# Designing a nanobody against an SDR family oxidoreductase

The target is an SDR family oxidoreductase from Pseudomonadota: MSGRLSGKVALVTGAASGIGAATAALFAEHGATVIGLDRNAPAAADARLALVQGDITDGASVQALVADVLARHGRVDVLVNNAGADVFSDPLQLDDADWQRCLDLNLKGAWNLCKAVLPAMVAAGAGSIVNIASVHGHKIIPHAFPYPVAKHGLIGLTKALGIEYAARGIRVNSISPGLILVPRIEAWFAREPDARERQTALLPPGRIGTPQEVAYTALFLASDEARFINATDILIDGGRSQLYHE

The starting nanobody, numbered sequentially, is: ELQLVESGGGLVQAGGSLTVSCAASGFTSGIRRVGWSRQAPGKERELVAAIDILYGPSYADTVKGRFTISRDNAKNTLYLQMNSLKPEDTAMYYCAAERGGDEDGPSGGFDYWGQGTQVTVSG

Computed backbone of the complex, before any changes:
Amino acid sequence: MSGRLSGKVALVTGAASGIGAATAALFAEHGATVIGLDRNAPAAADARLALVQGDITDGASVQALVADVLARHGRVDVLVNNAGADVFSDPLQLDDADWQRCLDLNLKGAWNLCKAVLPAMVAAGAGSIVNIASVHGHKIIPHAFPYPVAKHGLIGLTKALGIEYAARGIRVNSISPGLILVPRIEAWFAREPDARERQTALLPPGRIGTPQEVAYTALFLASDEARFINATDILIDGGRSQLYHE
Amino acid sequence: ELQLVESGGGLVQAGGSLTVSCAASGFTSGIRRVGWSRQAPGKERELVAAIDILYGPSYADTVKGRFTISRDNAKNTLYLQMNSLKPEDTAMYYCAAERGGDEDGPSGGFDYWGQGTQVTVSG
């Protein structure tokens, strides 16, 4: 009903599935013109939502994409950095290529997008950047290395840029989801039903979060309703990270 | 490239126990999930047990409570301890591994497979 993003132009990465797709769809429903970027998706265009194939780790490609958005739409009001990858390894088995892949996809790619949109946001005196981090930016489960390093870095990036650009009307915040029922998790549970039971039992509400639940927090942070919220991270994990013991 | 070599298969009496092992060699970085599948004659391959590196072990209903999967990272070895074996457990047992991928996108399943080790349970 309400157009909480009416007239705004939003760029969402990882927009072909999961949290990114739910966020892009919800933003379009609330009146934004949405450009979704995903490495894996062929483009499909709607009146308010266009999907574009691209690689967030390619800084030159990102600059060209944002230049095209600015040429076509004149502005970028909202950036959602959602693209990322599950890179987990035994620390002594991790090679340099996978170390770099983890940091590029989960941290540097978000900076590439921030660097590309910030000049236009500064010129406009307004903007909202929402980084999708992880509960692994706060609490660590064994065997997740090096993914938590990248997600802690992303929360650090959020705070640093939020402070750097606050006087210019730009807000930078992050969301740290816990276990969310995205296609990868759905597929895992379909193959391994025992895993679903075990993971659900660990969550205080007795259920797994949804991509739509994350998308609503992104919508709030992107909207003018959140204009005094800056340089902070919002956990969406059903309270799991607050448990005294496992 | 990642290579998986199973060992420890053999003939065992019903009610007995057996441990099969899987040694991983070559490129082992970024492996998200490891596990055991089996294929009995005339049947489709089925998942028996798996360890997600982050979320821990899971088991098929047909083996739950009888089989235990474990991993020794220092030795790059995956184990399947099979207790209370039944003739229905007779199969070729395959070690498998999956590499990590896109955070939100669907998993493609196991990417790497061993040659298998035969387990035969006689009544």
């Amino acid at each position: 009903m309400s157009g909480r993003l009416s007239g705004k132009v939003a760029l969402v990465t990882g927009a072909a599935s999961g949290i990114g797709a739910a966020t892009a769809a919800l933003f379009a429903e609330h009146g934004a013109t949405v450009i979704g970027l995903d490495r894996n998706a062929p483009a499909a265009a709607d009146a308010r939502l266009a999907l574009v194939q691209g690689d967030i780790t390619d800084g030159a490609s990102v600059q060209a994409l944002v230049a095209d958005v600015l040429a076509r739409h004149g502005r970028v009001d909202v950036l959602v950095n959602n693209a990322g990858a599950d890179v987990f390894s035994d620390p002594l088995q991790l090679d340099d290529a996978d170390w770099q892949r983890c940091l590029d996809l989960n941290l540097k790619g978000a900076w590439n997008l921030c660097k590309a949109v910030l000049p236009a946001m500064v010129a406009a005196g307004a903007g909202s950047i929402v980084n999708i981090a992880s509960v692994h930016g706060h609490k660590i489960i064994p065997h997740a290395f090096p993914y938590p390093v990248a997600k802690h870095g992303l929360i650090g990036l959020t705070k640093a840029l939020g402070i750097e650009y606050a006087a210019r009307g730009i807000r930078v915040n992050s969301i740290s989801p816990g276990l969310i029922l995205v296609p990868r998790i759905e597929a895992w549970f379909a193959r391994e039903p025992d895993a679903r039971e075990r993971q659900t039992a660990l969550l205080p509400p007795g259920r797994i979060g949804t991509p739509q639940e994350v998308a609503y927090t992104a919508l709030f942070l992107a909207s003018d309703e959140a204009r005094f919220i800056n340089a902070t991270d919002i956990l969406i994990d059903g309270g799991r990270s607050q448990l005294y013991h496992e | 490239e990642l290579q998986l070599v199973e060992s420890g298969g053999g003939l065992v009496q019903a009610g007995g126990s057996l441990t099969v092992s899987c040694a991983a060699s070559g490129f082992t970085s970024g492996i998200r999930r490891v596990g055991w599948s089996r294929q009995a004659p005339g049947k489709e391959r089925e998942l028996v047990a798996a360890i997600d590196i982050l979320y821990g072990p899971s088991y098929a209903d047909t083996v739950k409570g009888r089989f235990t999967i474990s991993r020794d990272n220092a030795k790059n070895t995956l184990y399947l301890q099979m207790n209370s074996l039944k003739p229905e457990d007779t199969a070729m047992y395959y070690c498998a591994a999956e590499r990590g991928g896109d955070e939100d996108g669907p998993s493609g399943g196991f990417d790497y497979w061993g040659q298998g080790t035969q387990v035969t349970v006689s009544g």

All structures and binding outcomes here are computed predictions, not measurements.

## CDR3 and its supporting loops

Problem: Binder Ser58 hydrogen-bonds to target Glu192, Gly101 pairs backbones with target Asp86, and Asp104 rests against target Gly18 and Val182. Would a candidate with S58K, G101F and D104E bind better or worse than the start?

Solution: Far worse, by prediction, so the start remains the incumbent. No reliable pose emerges to show which mutation is responsible.

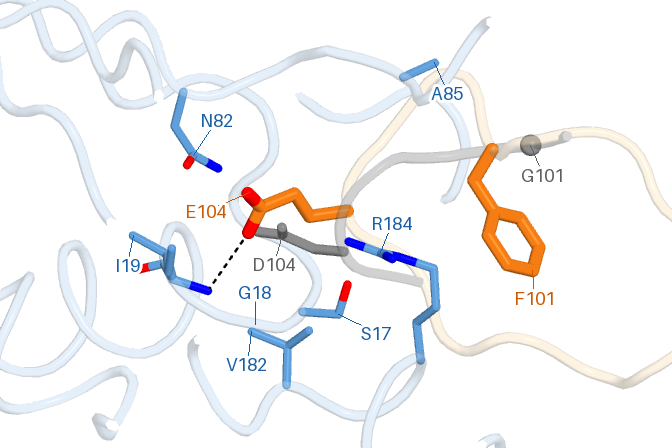
D104E and G101F near target Gly18, Ala85 and Val182, with old side chains gray, new ones orange and target residues blue. Only one of the repeated predictions is pictured each time, with dashes for its possible hydrogen bonds; the text follows the consensus of the predictions, so the two can differ.

Problem: Binder Arg33 forms a salt bridge with target Glu192, while binder Pro57 and Ser107 only graze the surface. Is R33Y with P57W and S107Y affinity-enhancing, affinity-reducing or affinity-neutral?

Solution: Affinity-reducing in the model, and discarded. Tyr107 meets target Ala187, but Trp57 adds little and Tyr33 has no stable partner. The lost salt bridge may outweigh the new packing.

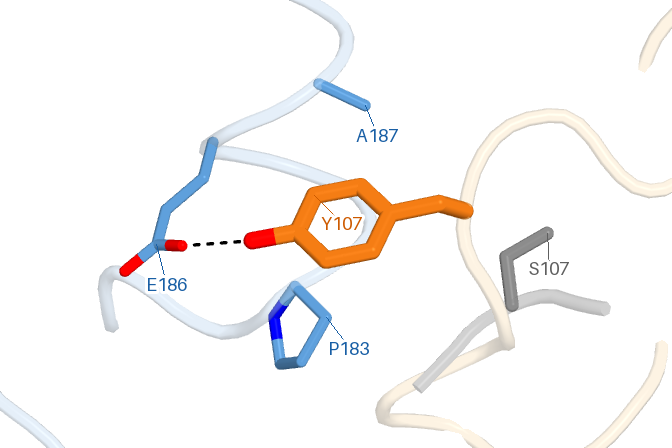
S107Y near target Pro183, Glu186 and Ala187, with the old binder overlaid on the new pose.

Problem: Binder Asp52 has no stable contact, and Gly105 pairs backbones with target Arg184. If the incumbent acquires D52E and G105Y, which way does binding move?

Solution: Upward, by prediction, making this the incumbent. Glu52 bridges to target Arg184 and lies against Trp188, probably thanks to its extra methylene. Tyr105 meets target Ser17 and Asn40, so either mutation could contribute.

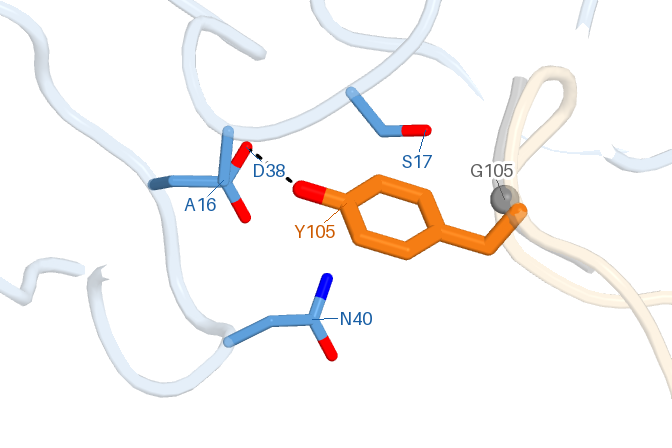
G105Y near target Ser17 and Asn40.

## CDR1 and neighbouring contacts

Problem: Binder Arg32 bridges to target Asp86 but sits near the target's like-charged Arg184, and Pro106 leans on target Pro183. Would R32W with P106Q bind better or worse than the incumbent?

Solution: Far worse, as modelled, and both are dropped. Trp32 packs against target Arg184 and Trp188, while Gln106 gives up the proline contact. Added aromatic surface apparently cannot replace that contact and the salt bridge.

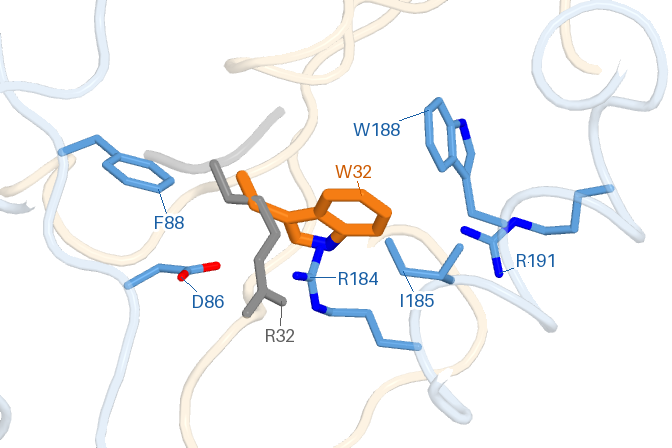
R32W near target Asp86, Arg184 and Trp188.

Problem: Binder Ser29 hydrogen-bonds to target Asp98, while Gly30 and Gly108 skim target Phe88 and Arg191, respectively. How should S29L with G30W and G108Y be categorised?

Solution: Strongly affinity-reducing, by prediction, so the incumbent stays. Without a trustworthy pose, contacts cannot explain the drop.

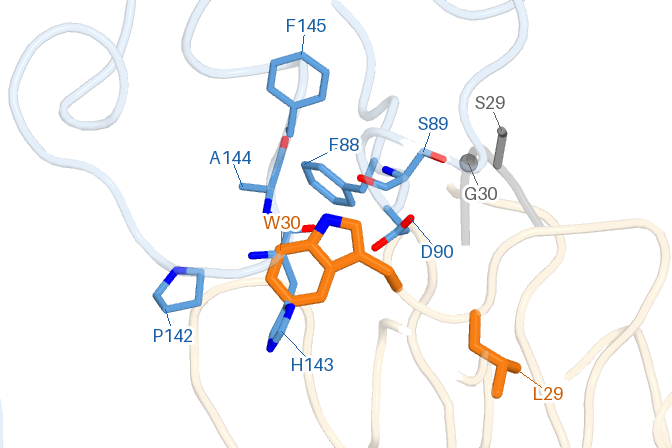
G30W and S29L near target Phe88 and His143, with the candidate overlaid on the earlier pose.

Problem: Binder Ser29 bonds to target Asp98, Ile31 brushes target Phe88, and Ala50 brushes target Glu192. Where does binding go with S29D, I31W and A50E?

Solution: Sharply downward in the model, and none is kept. The pose is uncertain, though placing two acids near target acids could cause repulsion.

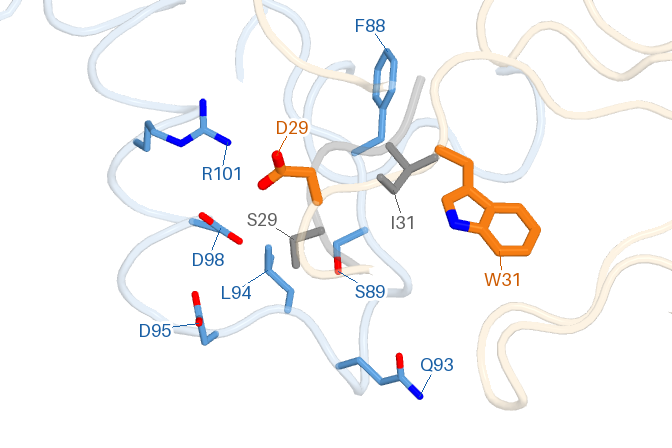
S29D and I31W near target Phe88 and Asp98.

## Around the target's Trp188 helix

Problem: Binder Arg33 bridges to target Glu192, Ile53 contacts target Phe88 and His143, and Tyr105 contacts target Ser17 and Asn40. Would R33A with I53V and Y105G bind better or worse?

Solution: Neither; predicted binding is about the same, and the incumbent stays. Val53 keeps both partners, while the salt bridge and tyrosine packing disappear. Neither seems essential, which hints that Glu52 drives the earlier gain.

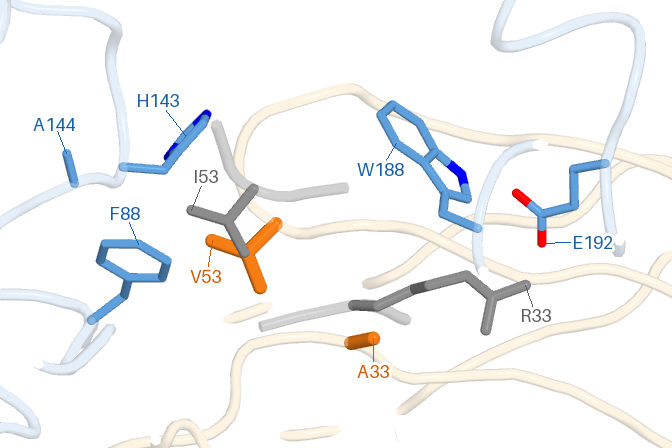
I53V and R33A near target Phe88, His143 and Glu192.

Problem: Binder Arg32 and Glu52 bridge to target Asp86 and Arg184, respectively, and Ser58 bonds to target Glu192. Does R32G with E52L and S58T enhance affinity, reduce it or leave it alone?

Solution: Computed affinity falls greatly, and the candidate is dropped. No dependable pose forms, but removing two salt bridges at once is a plausible cause.

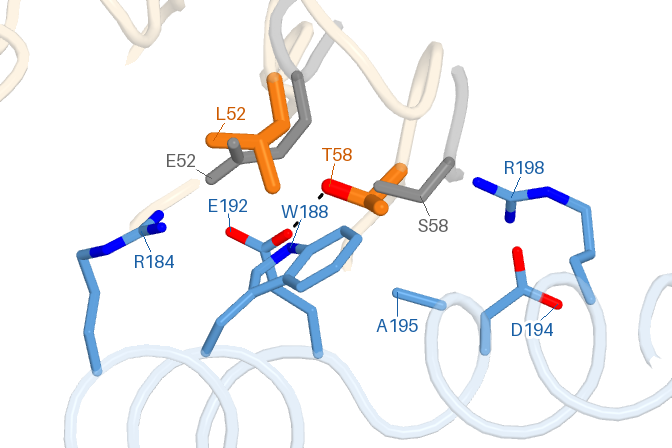
S58T and E52L near target Arg184, Trp188 and Glu192.

Problem: Binder Arg99 has no stable partner, Pro106 rests on target Pro183, and Gly108 grazes target Arg191. If the incumbent acquires R99K, P106S and G108Y, which way does binding move?

Solution: Upward, as predicted, and all three carry forward. Tyr108 covers target Arg184, Ala187, Trp188 and Arg191 and hydrogen-bonds to Glu192. Lys99 and Ser106 touch little, so the likeliest contributor is the tyrosine, whose ring and hydroxyl suit this partly aromatic, partly charged helix.

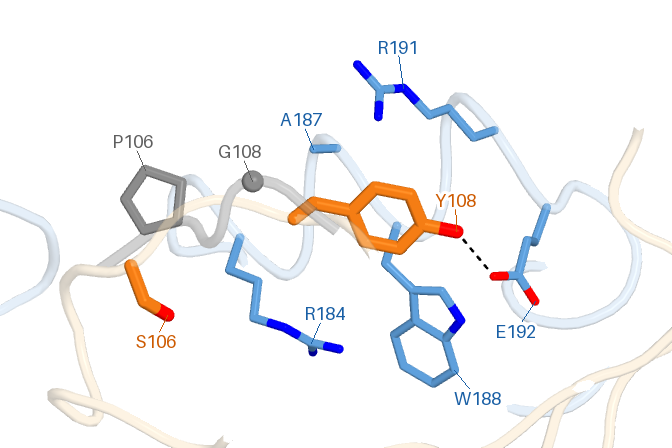
G108Y and P106S near target Trp188, Arg191 and Glu192, with the old binder overlaid on the new pose.

## The target's Phe88 patch and the rim

Problem: Binder Ser29 bonds to target Asp98, and Gly30 now pairs backbones with target Phe88. Would S29L with G30W and V34M bind better or worse?

Solution: Better, by prediction, giving a new incumbent. Leu29 packs against target Val87 and Asp98. Trp30 keeps the backbone bond and spreads over target Phe88, Ser89, Asp90 and His143, probably burying more surface. Met34 makes no lasting contact. S29L, G30W and G108Y, which fare badly together in the earlier candidate, are now all present, so their effect seems to depend on the surrounding sequence.

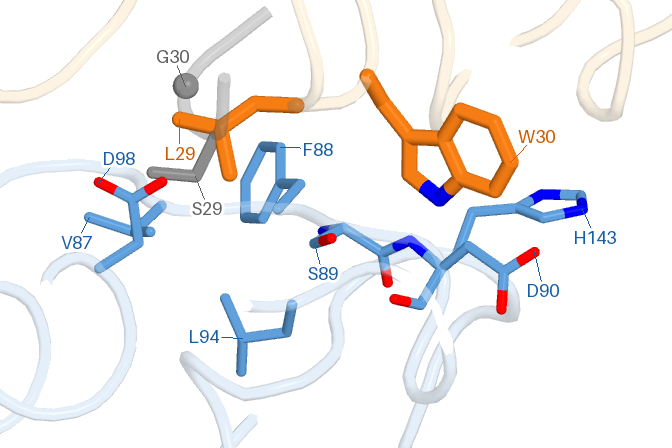
S29L and G30W near target Val87, Phe88 and His143.

Problem: Binder Tyr59 lies against target Arg198, and Asp102 bridges to target Arg101. Which affinity category fits Y59M with D102N?

Solution: Affinity-reducing, as computed, so neither is kept. Met59 retains a backbone bond to target Asp194 but loses the arginine packing, and neutral Asn102 merely brushes target Ala85. Either loss could matter.

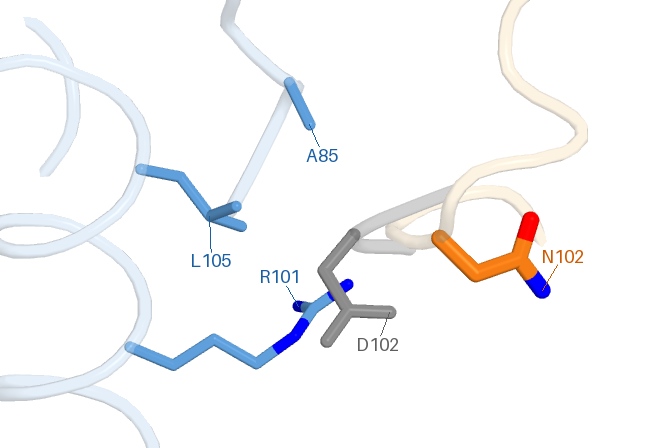
D102N near target Ala85 and Arg101.

Problem: Binder Leu54 nestles among target Phe88, Ile141, His143 and Ala144, while Ser106 skims target Arg184. Where would L54Y with S106D move binding?

Solution: Downward in the model, leaving the incumbent in place. Tyr54 loses target His143, although Asp106 gains a hydrogen bond to target Ser17. The patch may prefer compact leucine, but the mutations are not tested separately.

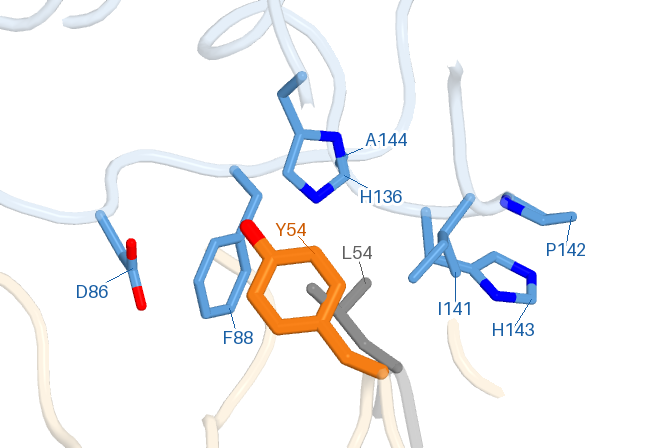
L54Y near target Phe88, Ile141, His143 and Ala144.

## Around target Arg184

Problem: Binder Arg33 and Glu52 bridge to target Glu192 and Arg184, respectively, and Pro57 grazes target Asp194 and Arg198. Would R33N with E52F and P57D bind better or worse?

Solution: Far worse, by prediction, and it is discarded. No convincing pose remains. Since another candidate tolerates losing Arg33, suspicion falls more on the changes at positions 52 and 57.

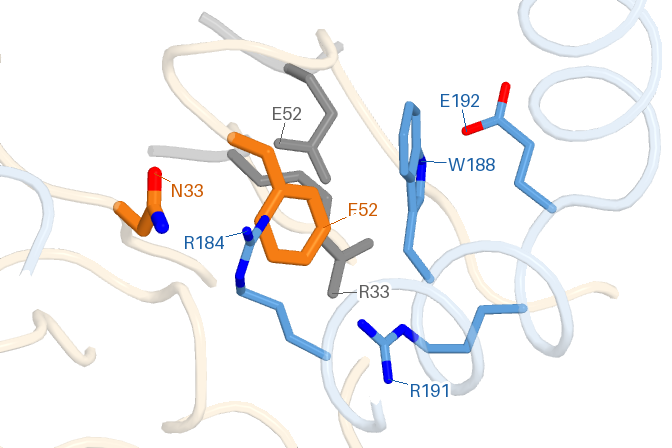
E52F and R33N near target Arg184, Trp188 and Glu192.

Problem: Binder Glu52 bridges to target Arg184, Tyr105 now lacks a stable partner, and Tyr108 covers the target's Trp188 helix. How should E52N with Y105S and Y108G be categorised?

Solution: Affinity-reducing, as modelled, so the incumbent stands. Asn52 still touches target Trp188 but loses the salt bridge, Ser105 finds no partner, and Gly108 only skims the helix. Lost charge pairing and aromatic packing are the probable causes.

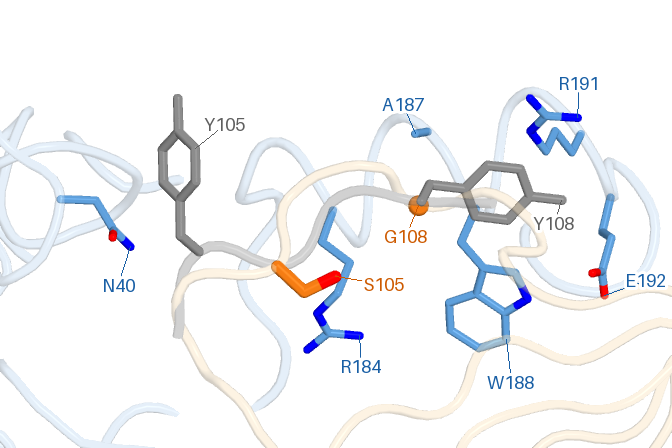
Y108G and Y105S near target Asn40, Trp188 and Arg191.

## What the target wants

The best design carries S29L, G30W, V34M, D52E, R99K, G105Y, P106S and G108Y. It has a confidently modelled interface and is predicted to bind far better than the start.

Its sequence is: ELQLVESGGGLVQAGGSLTVSCAASGFTLWIRRMGWSRQAPGKERELVAAIEILYGPSYADTVKGRFTISRDNAKNTLYLQMNSLKPEDTAMYYCAAEKGGDEDYSSYGFDYWGQGTQVTVSG

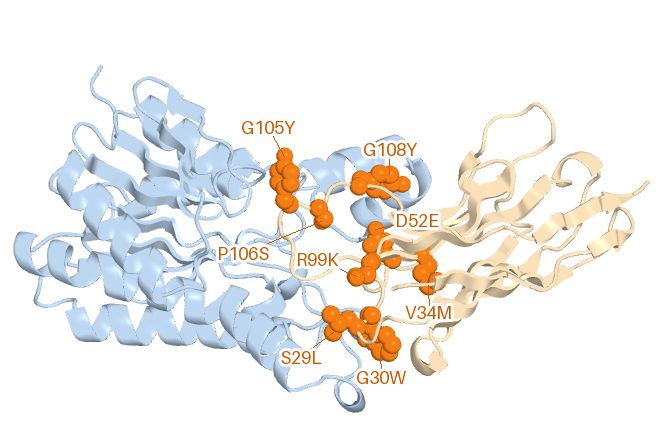
The final complex, with the target pale blue, the binder pale orange and mutated side chains as orange spheres.

Along the target's Trp188 helix, the predictions favor a glutamate at binder position 52, long enough to reach target Arg184, and a tyrosine at 108. Around target Phe88, they favor hydrophobic packing from binder Leu29, Trp30 and Leu54, with isoleucine or valine at 53. They also favor keeping binder Arg32 and Asp102 opposite target Asp86 and Arg101, and binder Tyr59 against target Arg198. Binder Arg33 and Tyr105 appear more dispensable.

The predictions disfavor removing the charge at binder position 32 or 52, adding acids beside target acids, and assuming that bulk alone helps. Every candidate combines mutations, so each of these preferences remains an inference.